Engineer: A lone aspartate is the only charged residue in the helical part of this site. The target is a phenylacetic acid degradation-related protein from Roseobacteraceae.

Target: MAEGESKVVSGNKYVAIAQGFMGSLPQARALGLQVLDVGQGMAQMRLPYAARLVADADTGVLHNGAIATLIDTCCGVAAVSHPALGQVTATLDLRLDYLRAATAGQDITVTARVLRVERSVAFVQAQAFDADGDNPVVTATAVFTAVATPAAKGA

Starting minibinder, 65 residues: GPDPPRYRVRIRNVPREEDGRPLVDLTIRALDLDTGERGRADRTYDLDDDPPEFPFSPPLFEFLP

How do they meet?

Analyst: All structures and binding effects here are computed estimates, untested by experiment. The binder's first strand, from Y7 to N13, pairs backbone to backbone with target residues L92 to Y98. Its C-terminal loop lies across the target's helices, with F56 and L60 against that aspartate, D72. Each step mutates the working design, meaning the best binder so far.

Engineer: What does Y7F/F54E do?

Analyst: Computed binding goes down. F7 keeps the backbone bond to target Y98 and adds contact with N64, but E54 loses target L25 and the pose shifts. Putting a charge beside leucine may be the cost, though neither mutation is isolated.

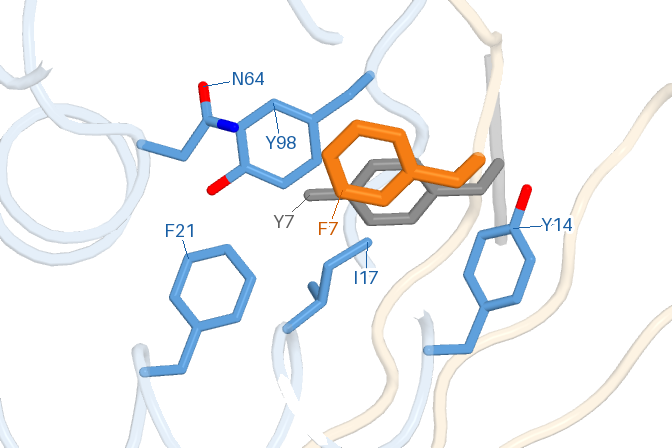
Y7F near target N64 and Y98, with the old side chain gray, the new one orange and target residues blue. In every panel, a dashed line is a polar contact in that particular model; some don't hold up in repeat predictions, and the text doesn't count them.

Engineer: And L31T/L60V in the binder?

Analyst: The modelled interface deteriorates. Binder position 31 has no stable target contact either way. V60 gives up leucine's contacts with target A68 and D72 as the binder moves, suggesting that valine is too short.

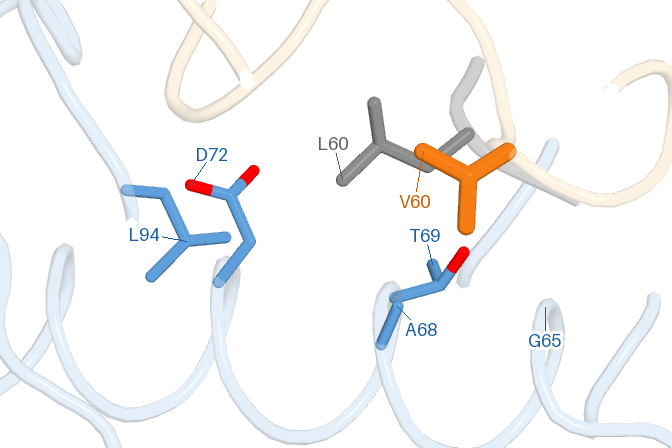
L60V with target A68, T69 and D72.

Engineer: How does P51W/F61N fare?

Analyst: It underperforms in silico. W51 reaches target L25, while N61 rests on target H63 instead of G65. Glycine leaves room for a ring to lie close, and the small, polar asparagine may cover that surface poorly.

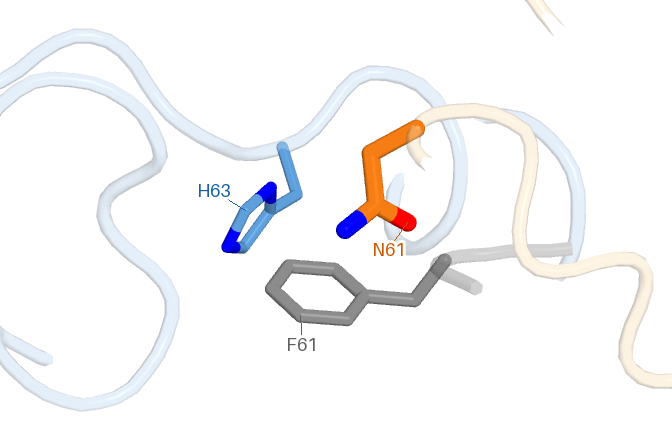
F61N beside target H63.

Engineer: What about R6L/R10P/F56K/F61I?

Analyst: The predicted effect is strongly negative, and no reliable pose emerges, so I can only reason from the old contacts. Proline removes the salt bridge to target D93 and could distort the pairing strand. Lysine puts a charge where F56 lies against target T73, G76 and F144.

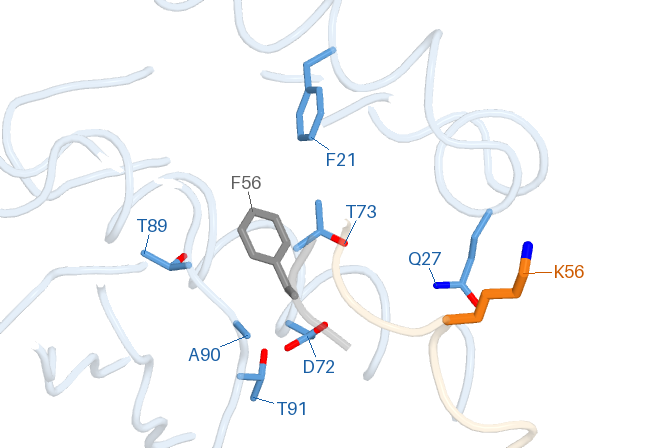
F56K overlaid on the earlier pose, near target D72, T73 and T91.

Engineer: What comes of R8K/F61V?

Analyst: Computed binding is essentially unchanged, so neither mutation is kept. Lysine preserves the salt bridge to target D97. V61 only grazes the surface around target G65, while binder F54 gains contact with target F21, perhaps compensating.

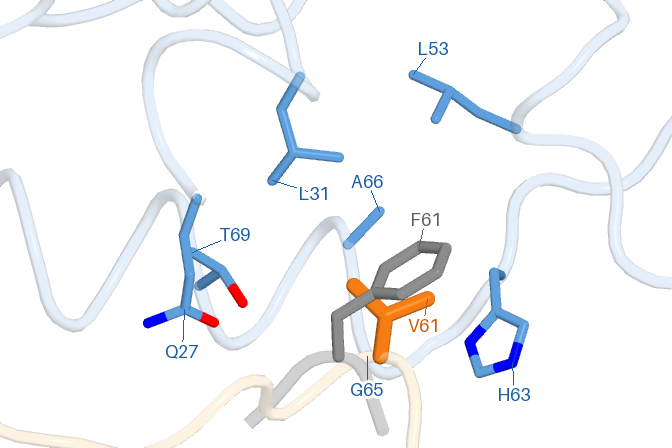
F61V among target L31, H63, G65 and A66.

Engineer: And R6L/R10E/S57N/L60Y?

Analyst: The modelled interaction gets weaker. Yet L6 meets target L99, N57 meets target Q27, and Y60 hydrogen-bonds to target D72. E10 trades a salt bridge with target D93 for one with R95. These contacts don't explain the decline.

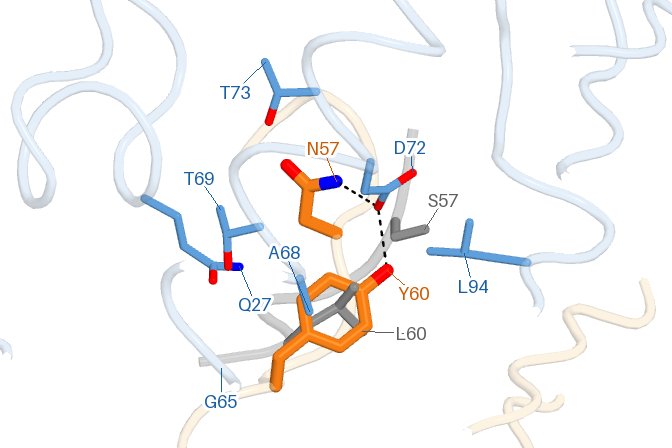
L60Y and S57N with target Q27, A68, T69 and D72.

Engineer: What happens with P5D/P55D?

Analyst: Computed binding goes down sharply. D5 gains a backbone bond to target R100, but D55 loses target L25 and the binder repositions. A carboxylate is probably a poor substitute for proline's nonpolar ring there, and both loops may become floppier.

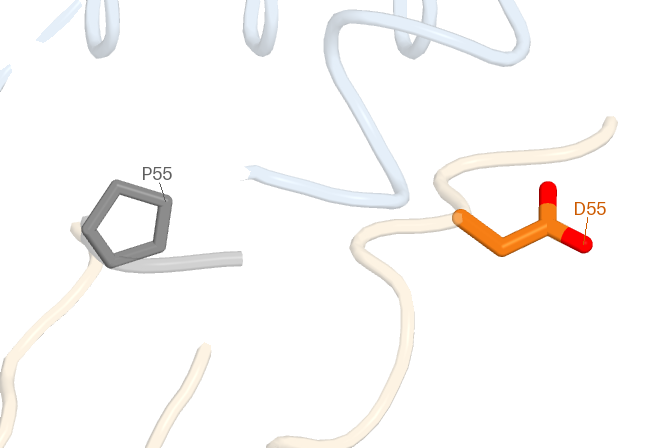
P55D, with no target residue near enough to show.

Engineer: How about R6K/R10L?

Analyst: The predicted effect is neutral, and the starting sequence remains the working design. K6 makes a backbone bond to target Y98. L10 loses the bridge to target D93 but still touches R95, now without charge repulsion, so gains and losses may cancel.

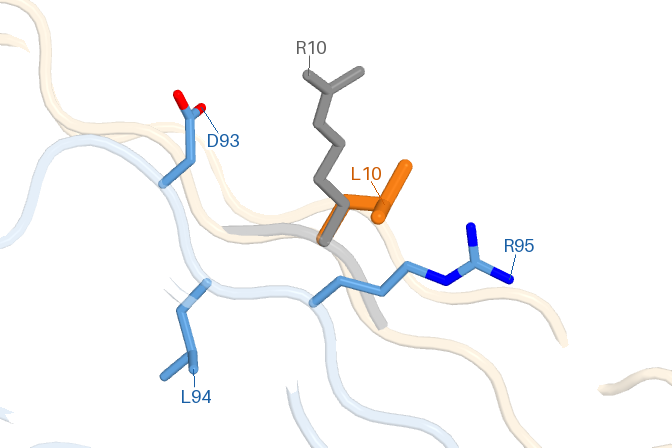
R10L beside target D93, L94 and R95.

Engineer: What does R12S/N13Q/A41L/P55V give?

Analyst: The modelled interface deteriorates. S12 hydrogen-bonds to target D93, Q13 keeps the bonds to target T91 and L92, and L41 stays out of the interface. V55 loses target L25 in an altered pose, which is the most visible suspect.

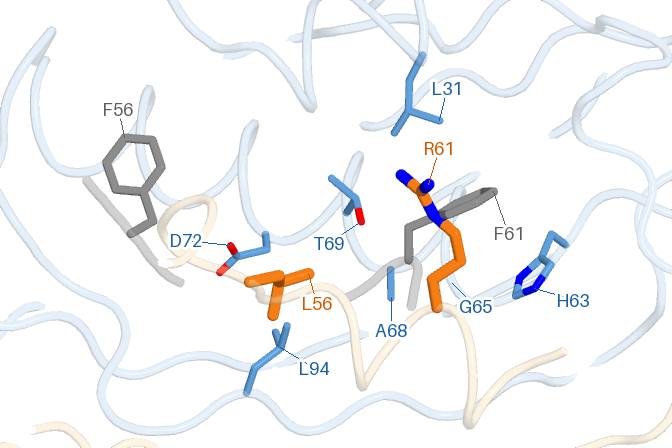
F56L and F61R overlaid on the earlier pose, near target H63, G65 and D72.

Engineer: That pair, F56L and F61R, belongs to R8A/F56L/F61R/P65L, the step directly after R6K/R10L. How does it fare?

Analyst: It underperforms badly in silico, with no trustworthy pose. Alanine cannot bridge to target D97, and both aromatic rings against the target helix around G65 and T73 are gone. Their combined loss may unseat the binder. R12S/N13Q/A41L/P55V follows it, with the smaller predicted decline described above.

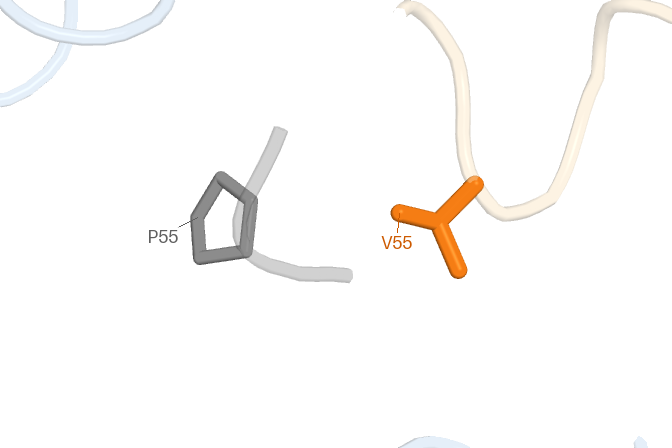
P55V, with no target residue within drawing range.

Engineer: And R12S/A41L/D49G/E53R?

Analyst: The modelled interaction weakens. S12 again bonds to target D93, positions 41 and 49 make no lasting contact, and position 53 moves from target P26 to F21. The contacts offer no clear cause. Because R12S/A41L recurs here, P55V cannot safely take all the blame in the previous step.

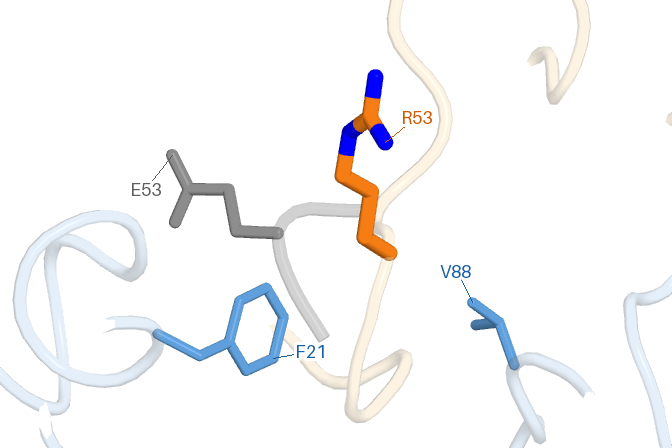
E53R near target F21 and V88.

Engineer: What is the effect of D3F/P5E/Y7F/E53G?

Analyst: The modelled interface improves, and this becomes the working design. F7 adds target N64 to its contact with Y98, while F3, E5 and G53 touch the target only lightly. Glycine may let the loop resettle: binder F54 now lies among target F21, L25, G76, V77 and V80, binder P55 meets target F144, and binder F56 loosens its hold. Y7F also appears in the unfavorable first step, so it cannot simply take the credit.

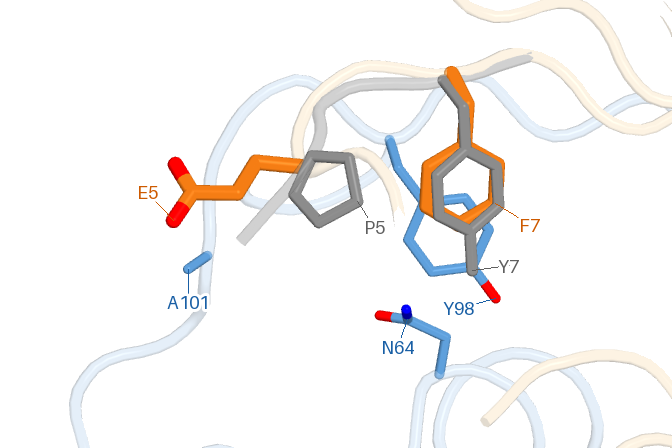
Y7F and P5E with target N64, Y98 and A101.

Engineer: From there, what does R6A/R8S/R10S/R12A do?

Analyst: Computed binding drops. Three salt bridges disappear, from binder R8 to target D97 and from binder R10 and R12 to target D93. S8 hydrogen-bonds to target R95 and D97, but that apparently cannot replace long, positive side chains reaching the aspartates.

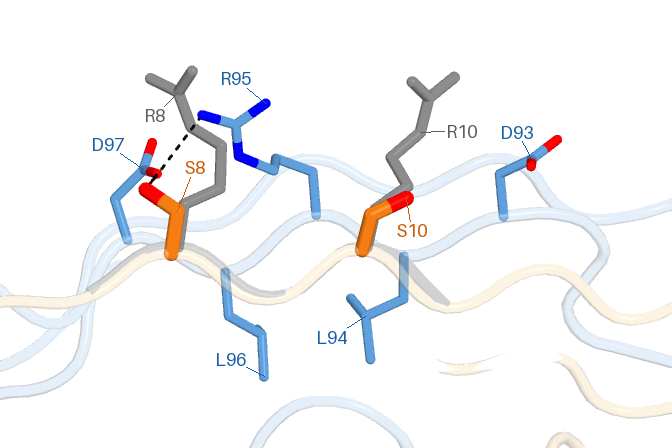
R8S and R10S opposite target D93, R95 and D97.

Engineer: And E5R/F7R/F54V/P55S?

Analyst: The predicted effect is negative. R7 holds the backbone pairing but loses target N64. V54 merely brushes target L25, and S55 leaves target F144. The loop's loss of nonpolar contact at both positions plausibly contributes.

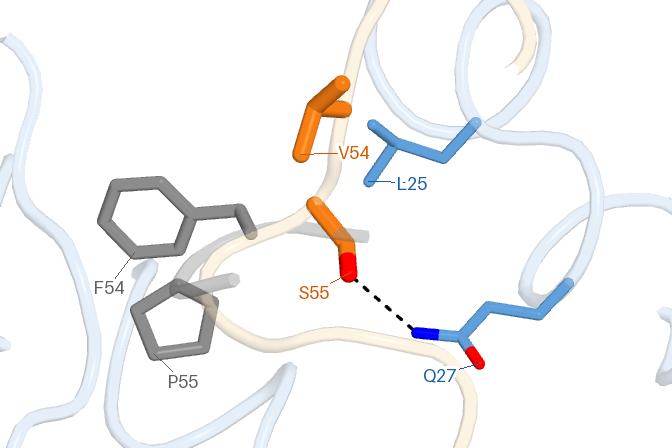
F54V and P55S near target L25 and Q27.

Engineer: How does F7S/L47V/F56V/L64I compare?

Analyst: It underperforms in silico. S7 retains only the backbone bond to target Y98, and I64 loses target N64 and G65. V56 finds target D72 and T91 in a shifted pose, but that seemingly does not offset releasing target N64 from two sides.

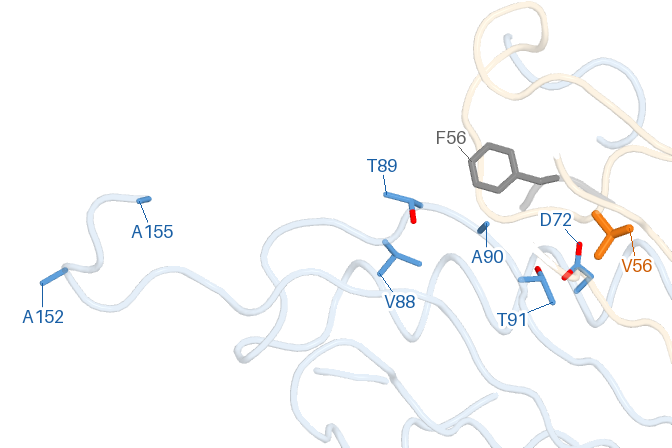
F56V with target D72, A90 and T91.

Engineer: What about E5P/G53P/P55D/S57T?

Analyst: The modelled interaction gets weaker. D55 leaves target F144, the pose changes, and binder L60 and F61 lose target A68 and G65 respectively. A stiffer position 53 and a charged position 55 may together displace the loop.

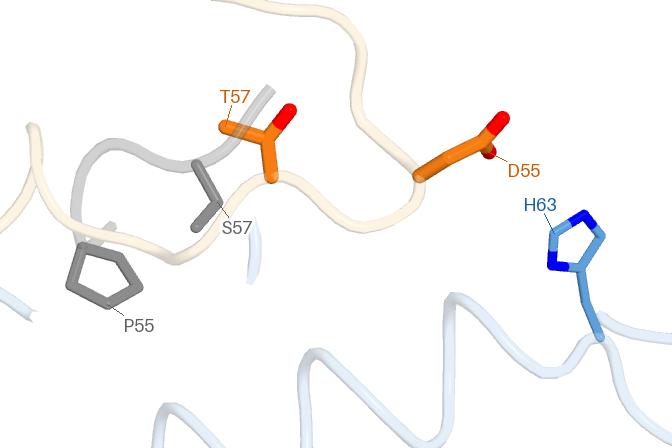
P55D and S57T with target H63.

Engineer: And E5R/G53R?

Analyst: Computed binding goes down. R5 loses light contacts with target R100 and A101, and R53 finds no steady partner. Repulsion between R5 and target R100, or the loss of glycine's flexibility, could matter, but the contact changes are too small to decide.

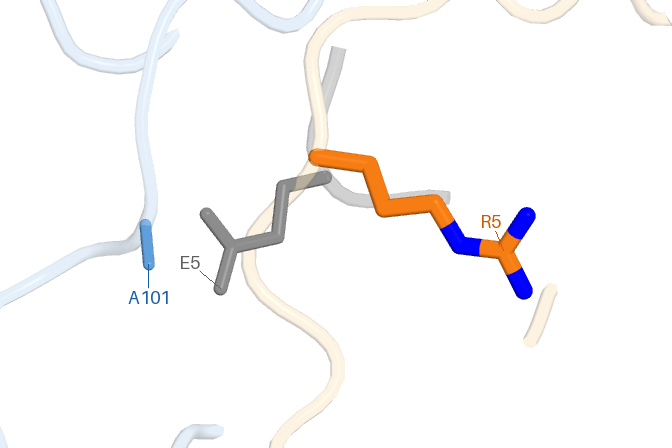
E5R beside target A101.

Engineer: What follows from F7Y/P55D?

Analyst: The modelled interface deteriorates. Tyrosine adds a hydrogen bond to target N64, but D55 loses target F144 and the binder shifts. Every variant with aspartate at 55 changes pose and fares worse, which points to that charge, although it never appears alone.

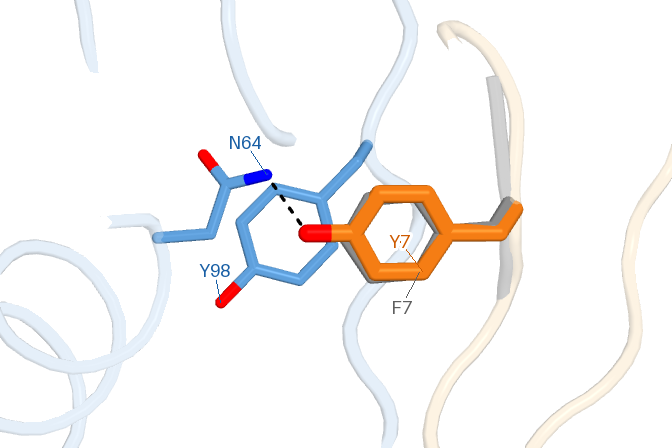
F7Y with target N64 and Y98.

Engineer: How does F54S/P55A fare?

Analyst: It outperforms the working design in silico, and both mutations are kept. S54 gives up the ring's broad contacts and hydrogen-bonds to target D72, while A55 settles against target F21 and L25. Binder F56 now fills the space lined by target T73, G76, V80, V88, A90 and F144. The smaller pair seems to let neighbors take over the nonpolar surface while serine satisfies the aspartate. That could explain why losing F54 is tolerated here, unlike in the glutamate and valine variants.

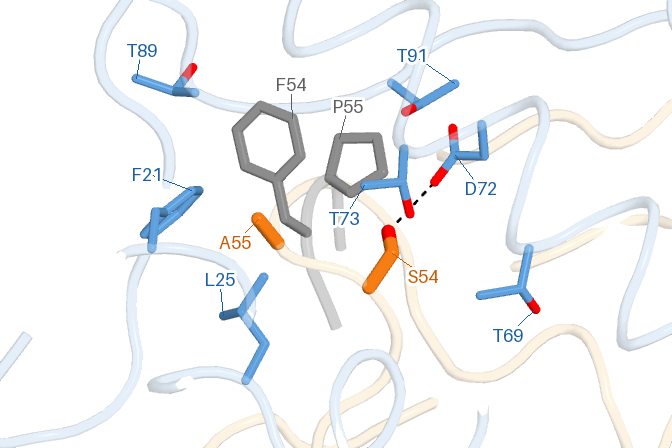
F54S and P55A with target F21, L25 and D72.

Engineer: Which design comes out best overall?

Analyst: The one carrying D3F/P5E/Y7F/E53G/F54S/P55A. Its computed binding is above that of the start, and its interface is confidently predicted.

Final sequence: GPFPERFRVRIRNVPREEDGRPLVDLTIRALDLDTGERGRADRTYDLDDDPPGSAFSPPLFEFLP

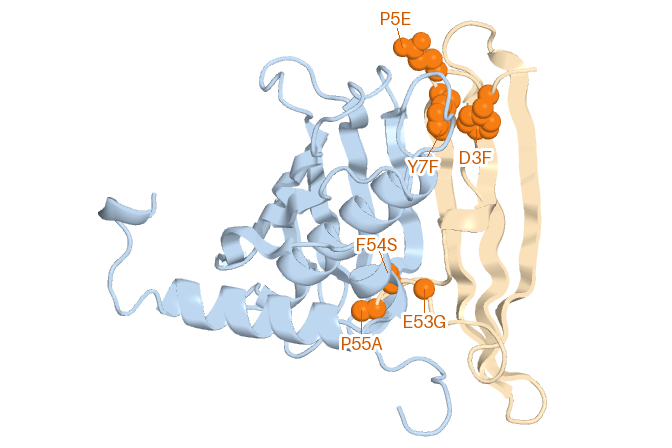
The final complex, with the target pale blue, the binder pale orange and side chains that differ from the start as orange spheres.

Engineer: So what does this target want from a binder?

Analyst: The predictions favor a strand whose positions 7, 9, 11 and 13 pair with the backbone of target Y98, L96, L94 and L92. They favor an aromatic ring at binder position 7, nonpolar side chains at 9 and 11, and positive ones facing target D97 and D93. Lysine appears to serve at 8, and leucine is tolerated at 10.

In the binder's loop, they favor glycine at 53, a small hydrogen-bond donor at 54 for target D72, a small nonpolar residue at 55 and phenylalanine at 56. Binder L60, F61 and L64 then cover the target helix from N64 to A68. They disfavor aspartate at 55, stripping the strand's arginines together, and combinations that put proline in the strand or replace both F56 and F61. Since all the mutations come in groups, each preference for a single position remains an inference.